The binder covered a surface of the ribosome maturation factor RimM, from Geotalea uraniireducens, where hydrophobic patches and exposed strand edges lay among acidic side chains. It was a 76-residue minibinder whose second helix rested on one patch while its tail ran alongside a target strand. All structures and effects described here were predicted by computation, and none was checked by experiment.

Target sequence: MSSGNETVLIGKVSATHGVRGQLRITPFSGDVDSLLTLRSIMVKKPGGEMEIFAVAASKAHGKKVIITLKAFDNINQVLHLVGRELYALREQLPELPEDEYYWCDLLGLQVVTEEGESLGELVDIIVTGSNDVYVVQGSGREILIPALADVVLDVDSDAKRMTVSLPEGLLDL

Starting binder: QEDEEDDEEEEYKALKLIKLIIEEIRKMLSQMGGGGKETDEYLILLYLRILKIYRRKNRPARGRRRYYLRYRKQRR

The two are predicted to dock like this:
Amino acid sequence: MSSGNETVLIGKVSATHGVRGQLRITPFSGDVDSLLTLRSIMVKKPGGEMEIFAVAASKAHGKKVIITLKAFDNINQVLHLVGRELYALREQLPELPEDEYYWCDLLGLQVVTEEGESLGELVDIIVTGSNDVYVVQGSGREILIPALADVVLDVDSDAKRMTVSLPEGLLDL
Amino acid sequence: QEDEEDDEEEEYKALKLIKLIIEEIRKMLSQMGGGGKETDEYLILLYLRILKIYRRKNRPARGRRRYYLRYRKQRR
């Protein structure tokens, strides 16, 4: 079975680290643990193709990850990578606990109510420091749905569907 | 790209402040004998209404969908 070639934007090279070619990575997710298992990372070339770099080692460093690439052992070899956005194959990402999701798995879901009304497509996620807010784009309207356990009832990744129970009055906003 | 990251951090801080203000309102209503499920539902709607206003006035000029690794944990 061929694996998917889906890639996900995982972070950015924020700086070099030391003089031996290590790189300091800012994860876009804010979760460093998911990056510690990556076997390779990618940067996009000007023509849109990915350049792949094998990972020799990685370690957490506060809210950042320090990555050593197998091909490089000197700072001069990696300076051109500073500022570049990093991608990884979706298949390399670790499996998440129940009720946790990667953004790439949520974006694009069709959102329906318990009663069967289609609300539209999940197109964005707003991080608020407590519960997130899903931005759902319906026909001619934007609907903001709080990511609360009693509101988001089900996420079916295979069917690409999210089922919600909206607080009364939400659709009138 | 760095300007977009700064805008997202400022948006995050603003939304977090709005949420804190809503929580203060909840505390005031509880002190007045309010509270319970109807109050919680109203405050959620108030928060979402304020968020829609904020987004309309502060909508960033970006049309591209960004994909990045994020966790979402449902909270109570």

Each trial made one mutation in the binder and was compared with the parent sequence, the best design up to that point.

The first trial, E2Q, removed a charge from the start of the first helix, where the glutamate had grazed target K12. Predicted binding was unchanged. The glutamine found no lasting partner, suggesting that this peripheral charge mattered little.

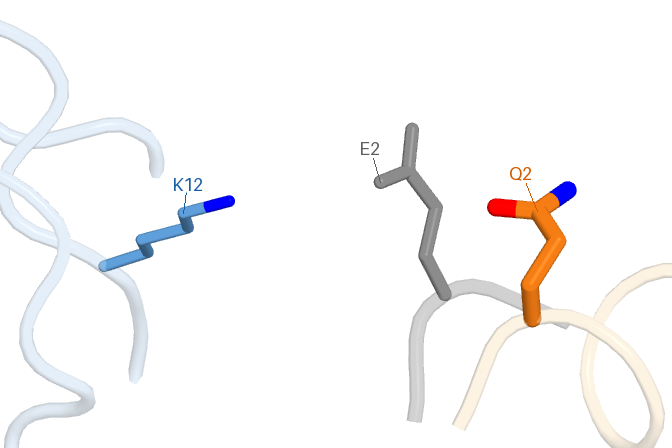
E2Q near target K12, with the old side chain in gray, the new one in orange and target residues in blue. Each close-up shows one of several predicted models, with close polar atoms joined by dashes; the text counts only contacts that most of the models share.

L15G, also in the first helix, deleted a side chain that lay against target I126. The modelled interaction was about as strong as before. Glycine only brushed target T128, but binder E11 now touched I126 and binder R55 paired with target D124, which may have compensated.

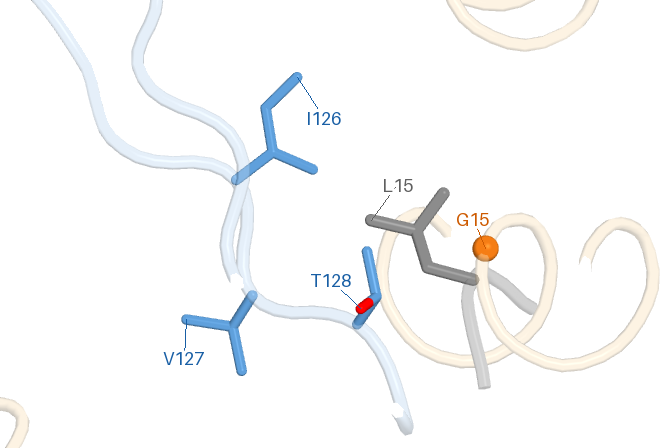
L15G beside target I126, V127 and T128.

In the tail, L69G replaced a leucine that packed against target I10, L93 and Y102 and hydrogen-bonded through its backbone to target L9 and S29. The complex was predicted to be about equally stable. Glycine kept only glancing contacts, and why losing so much packing cost so little was unclear.

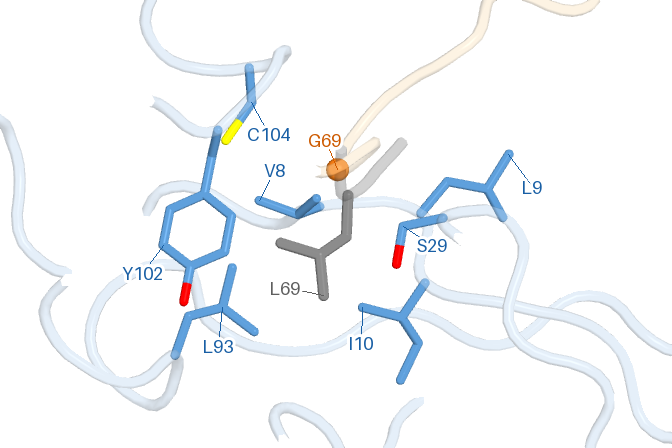
L69G among target L9, I10, S29, L93 and Y102.

Y12D put an acid in place of a first-helix tyrosine resting on the target loop from V127 to G129. Predicted affinity stayed level. The aspartate made no persistent contact, so the ring had probably contributed little.

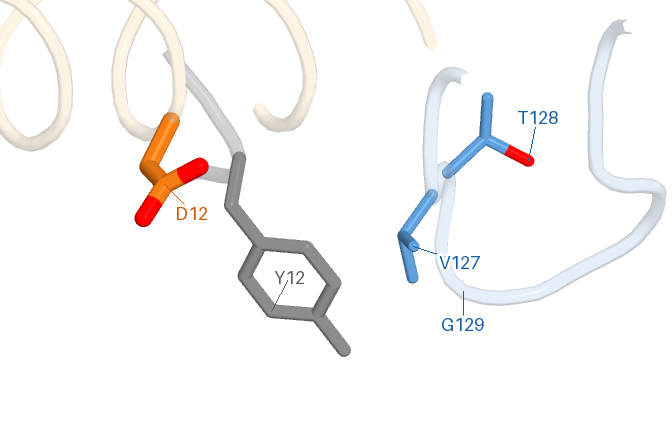
Y12D beside target V127, T128 and G129.

One turn along, K16E reversed the charge of a lysine that skimmed target T128. This had no clear effect on the modelled interaction. The glutamate skimmed target G129 instead, and neither charge appeared to have a partner.

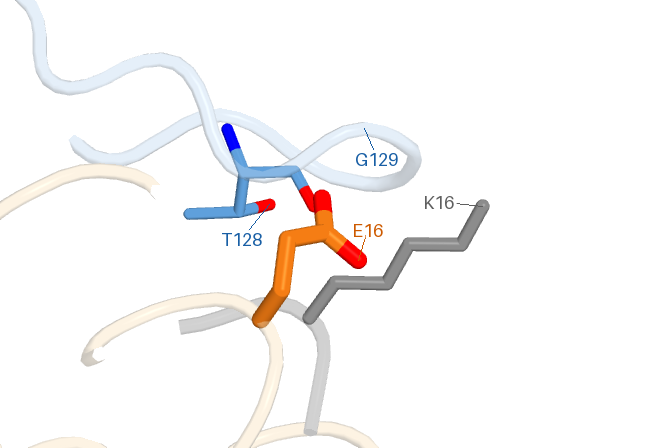
K16E near target T128 and G129.

R49T shortened a second-helix residue that leaned on target L173. The variant was predicted to bind about as well as the parent sequence. Threonine hardly reached L173 and the binder shifted, trading contacts along its tail, so the long side chain seemed dispensable. With no mutation yet retained, the starting binder remained the parent sequence.

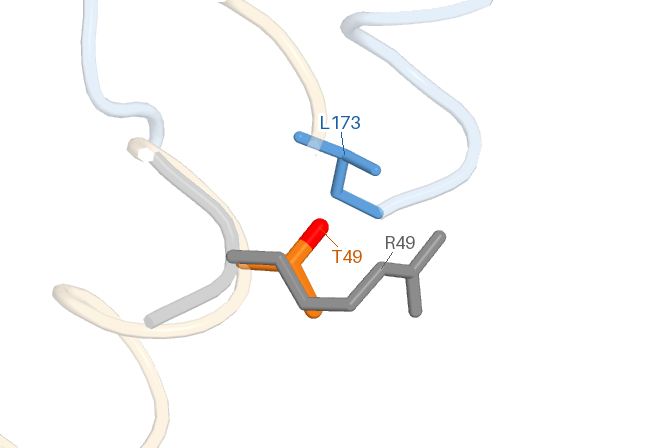
R49T beside target L173.

Y47H exchanged aromatic rings in the second helix, where the tyrosine had made only light contact with target T128 and V133. The mutant was predicted to bind more tightly and became the parent sequence. Histidine packed against T128, and the binder settled into a new position: its Y12 left that target loop, its K19 hydrogen-bonded to the backbone of target G129, and its I44 met target P146. The smaller ring may have fitted better beside the loop, although the gain could also have come from the wider rearrangement.

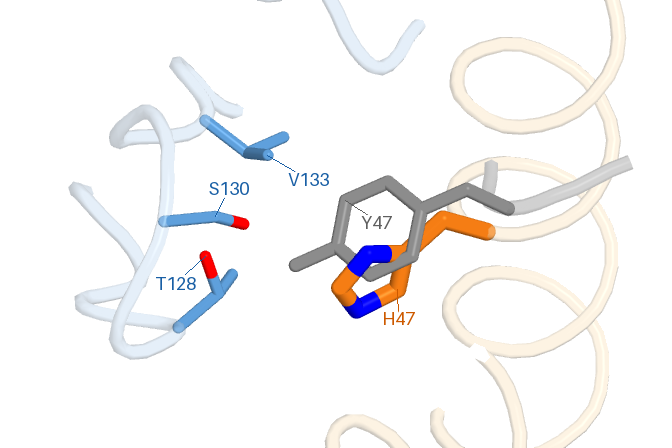
Y47H beside target T128, S130 and V133.

G63M added a side chain in the loop after the second helix, where glycine had no regular contact with the target. Computed binding held steady. Methionine merely grazed target V123, apparently burying too little surface to help, and was not retained.

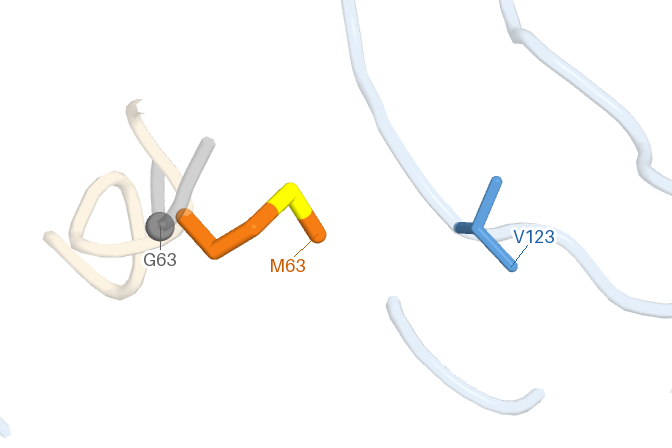
G63M near target V123.

K52W replaced a second-helix lysine that hydrogen-bonded to the backbone of target E142 and L173 and packed against target L144 and L173. The modelled interaction became neither stronger nor weaker, and the lysine stayed. Tryptophan lost L173 but preserved the E142 bond and the L144 packing. Its indole offers both a hydrogen-bond donor and a nonpolar face, which probably let it stand in for lysine.

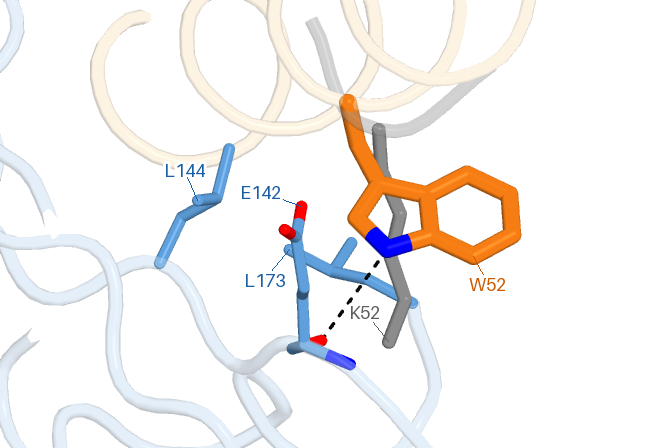
K52W among target E142, L144 and L173.

L69G was then tried in the Y47H background, where the leucine lay against target S29 and formed a backbone hydrogen bond with target W103. Again predicted affinity was essentially unaltered, and the mutation was dropped. Glycine made faint contacts with target V8, L9 and C104. The leucine's different partners in the two parent sequences hinted that this part of the tail had no firmly preferred seat.

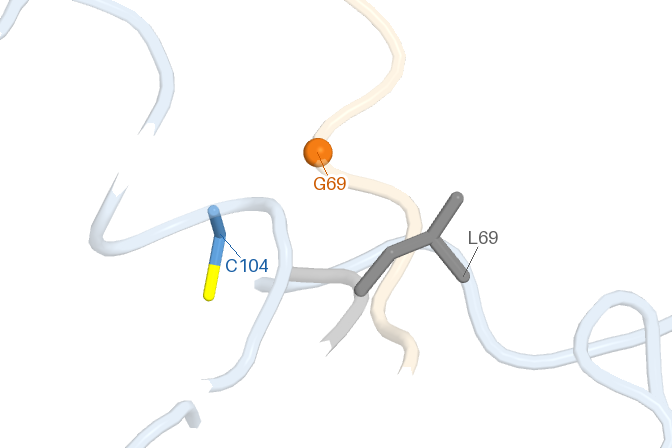
L69G near target C104, with the old binder superimposed on the new pose.

Y67V trimmed a nearby tyrosine that packed against target F28. The predicted stability of the complex did not move, and the parent sequence was kept. Valine still reached F28, so a small nonpolar group seemed sufficient.

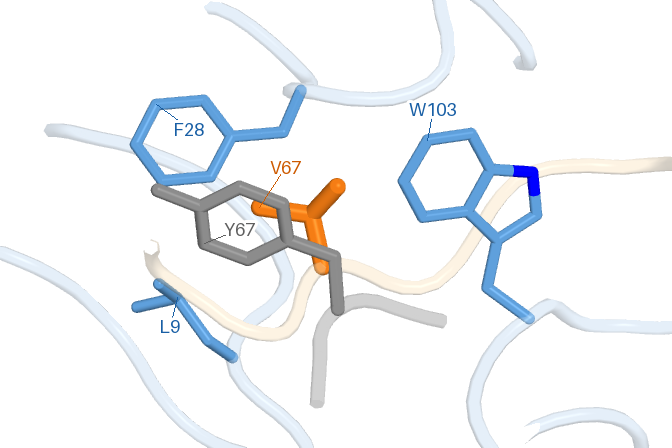
Y67V with target L9, F28 and W103.

In the binder's short strand, R72T replaced an arginine that lay against target E100 and formed a salt bridge with it. The mutation was predicted to stabilize the complex greatly and was carried forward with Y47H. As the binder shifted, threonine paired its backbone with target Y101, packed among target Y101, W103 and Y134, and hydrogen-bonded to target D132 and Y134. Further back, binder L69 regained its backbone bond to target L9. Threonine's branched side chain favors strands and offers a methyl group to aromatic rings and a hydroxyl to polar partners. That close fit probably outweighed the loss of the E100 salt bridge and of another between binder R70 and target D31.

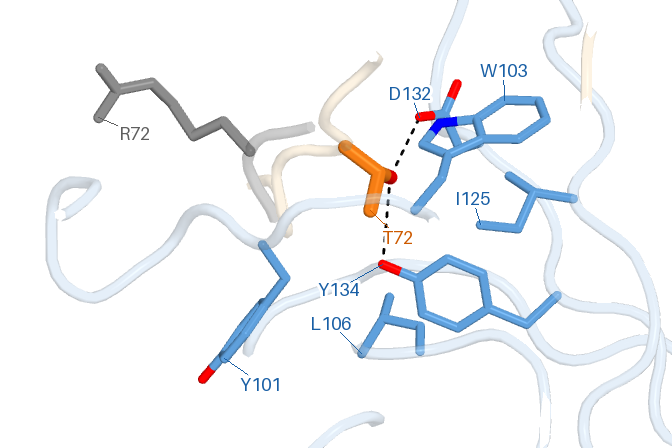
R72T among target Y101, W103, D132 and Y134, with the old binder superimposed on the new pose.

R64A removed a loop arginine that had no stable contact with the target. The mutant was predicted to bind more weakly and was discarded. Alanine brushed target V123 and D124, while binder L69 lost its bond to target L9 and binder T72 lost its packing on target Y101 and its bond to target Y134. The effect was perhaps indirect, through loop shape or a lost long-range attraction to the acidic surface.

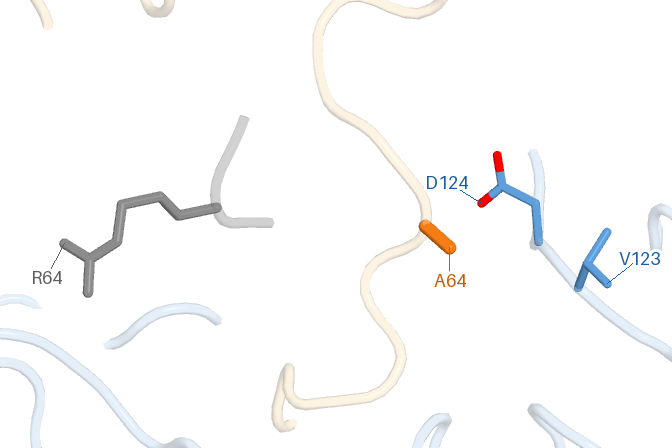
R64A near target V123 and D124, with the old binder superimposed on the new pose.

G63M was repeated with R72T in place, the glycine still lacking a regular partner. This time the modelled interaction got weaker, and the glycine was kept. Methionine only skimmed target D124, which did not account for the loss. Since the same mutation had been neutral earlier, the loop may have needed glycine's flexibility only once the tail had been reseated.

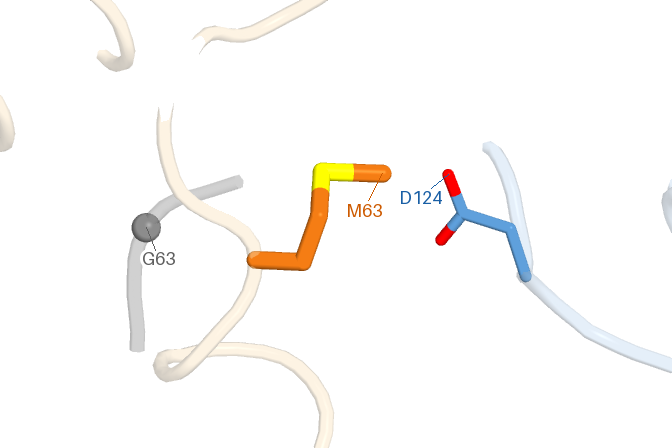
G63M near target D124.

K73E reversed the charge of a strand lysine lying against target D99 and E100. It was predicted to destabilize the complex severely and was rejected. The new carboxylate sat close to that of E100, so repulsion had most likely replaced a favorable attraction.

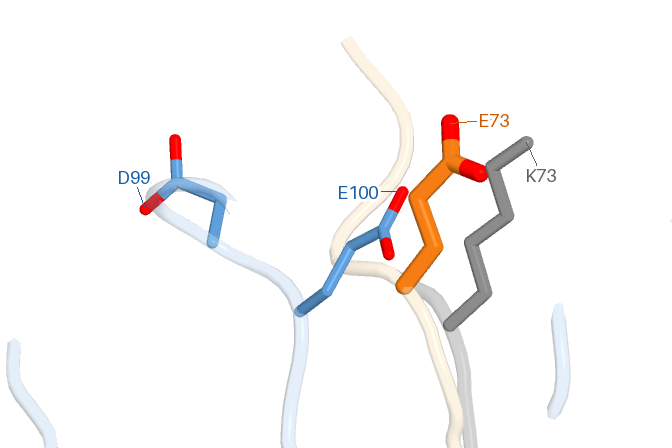
K73E beside target D99 and E100.

R55G deleted a second-helix arginine that formed salt bridges with target D124 and E142 and packed against target I126, V135, E142 and L144. The variant was predicted to bind far more weakly, and the arginine was kept. Glycine held no contact, and a new salt bridge from binder R59 to target E142 did not make up the difference. Arginine probably suited this site because its stem covered nonpolar residues while its charged tip reached the acids. Glycine may also have loosened the helix.

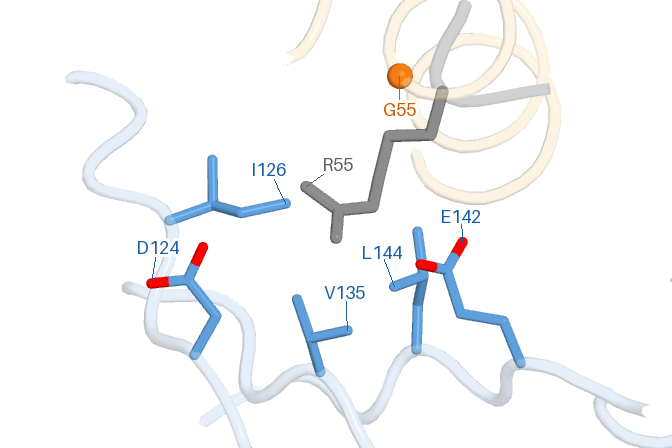
R55G with target D124, I126, V135, E142 and L144.

Y68K replaced a tail tyrosine that rested on target L9 and F28. Predicted binding was much the same, so the mutation was not adopted. Lysine packed against the same residues, its methylene chain presumably substituting for the ring.

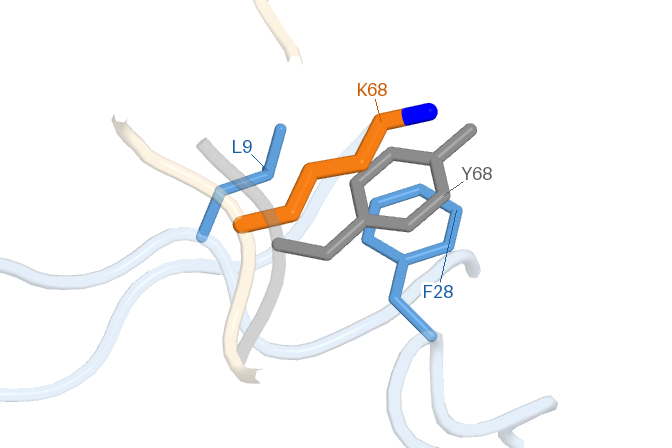
Y68K beside target L9 and F28.

The best design overall carried Y47H and R72T. It was predicted to bind far more tightly than the starting binder, and its interface was modelled with confidence.

Final binder: QEDEEDDEEEEYKALKLIKLIIEEIRKMLSQMGGGGKETDEYLILLHLRILKIYRRKNRPARGRRRYYLRYTKQRR

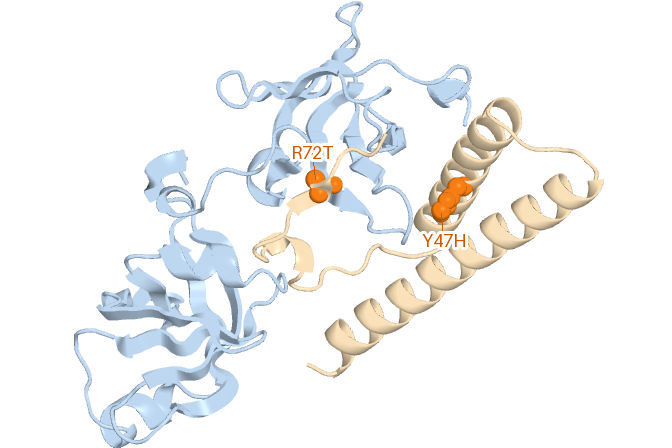
The final complex, with the target in pale blue, the binder in pale orange and the side chains that differ from the start as orange spheres.

Against this target, the predictions favored a binder anchored by both its second helix and its tail. On the helix, they favored arginine at position 55, spanning target D124, E142 and the nonpolar residues nearby, and histidine over tyrosine at 47, beside target T128. Binder L48 covered the hydrophobic patch around target V133 and P146, though it was never varied. In the tail, they favored threonine at 72, with its backbone paired to target Y101 and its side chain engaging target D132 and Y134, followed by lysine at 73 against target D99 and E100.

Binder positions 49, 52, 67, 68 and 69 and the tested sites in the first helix tolerated substitution in the backgrounds tried. The changes to avoid, by prediction, were an acid at 73, loss of the side chain at 55 and, with T72 in place, replacement of binder G63 by methionine or R64 by alanine, even though neither loop residue had a steady contact with the target.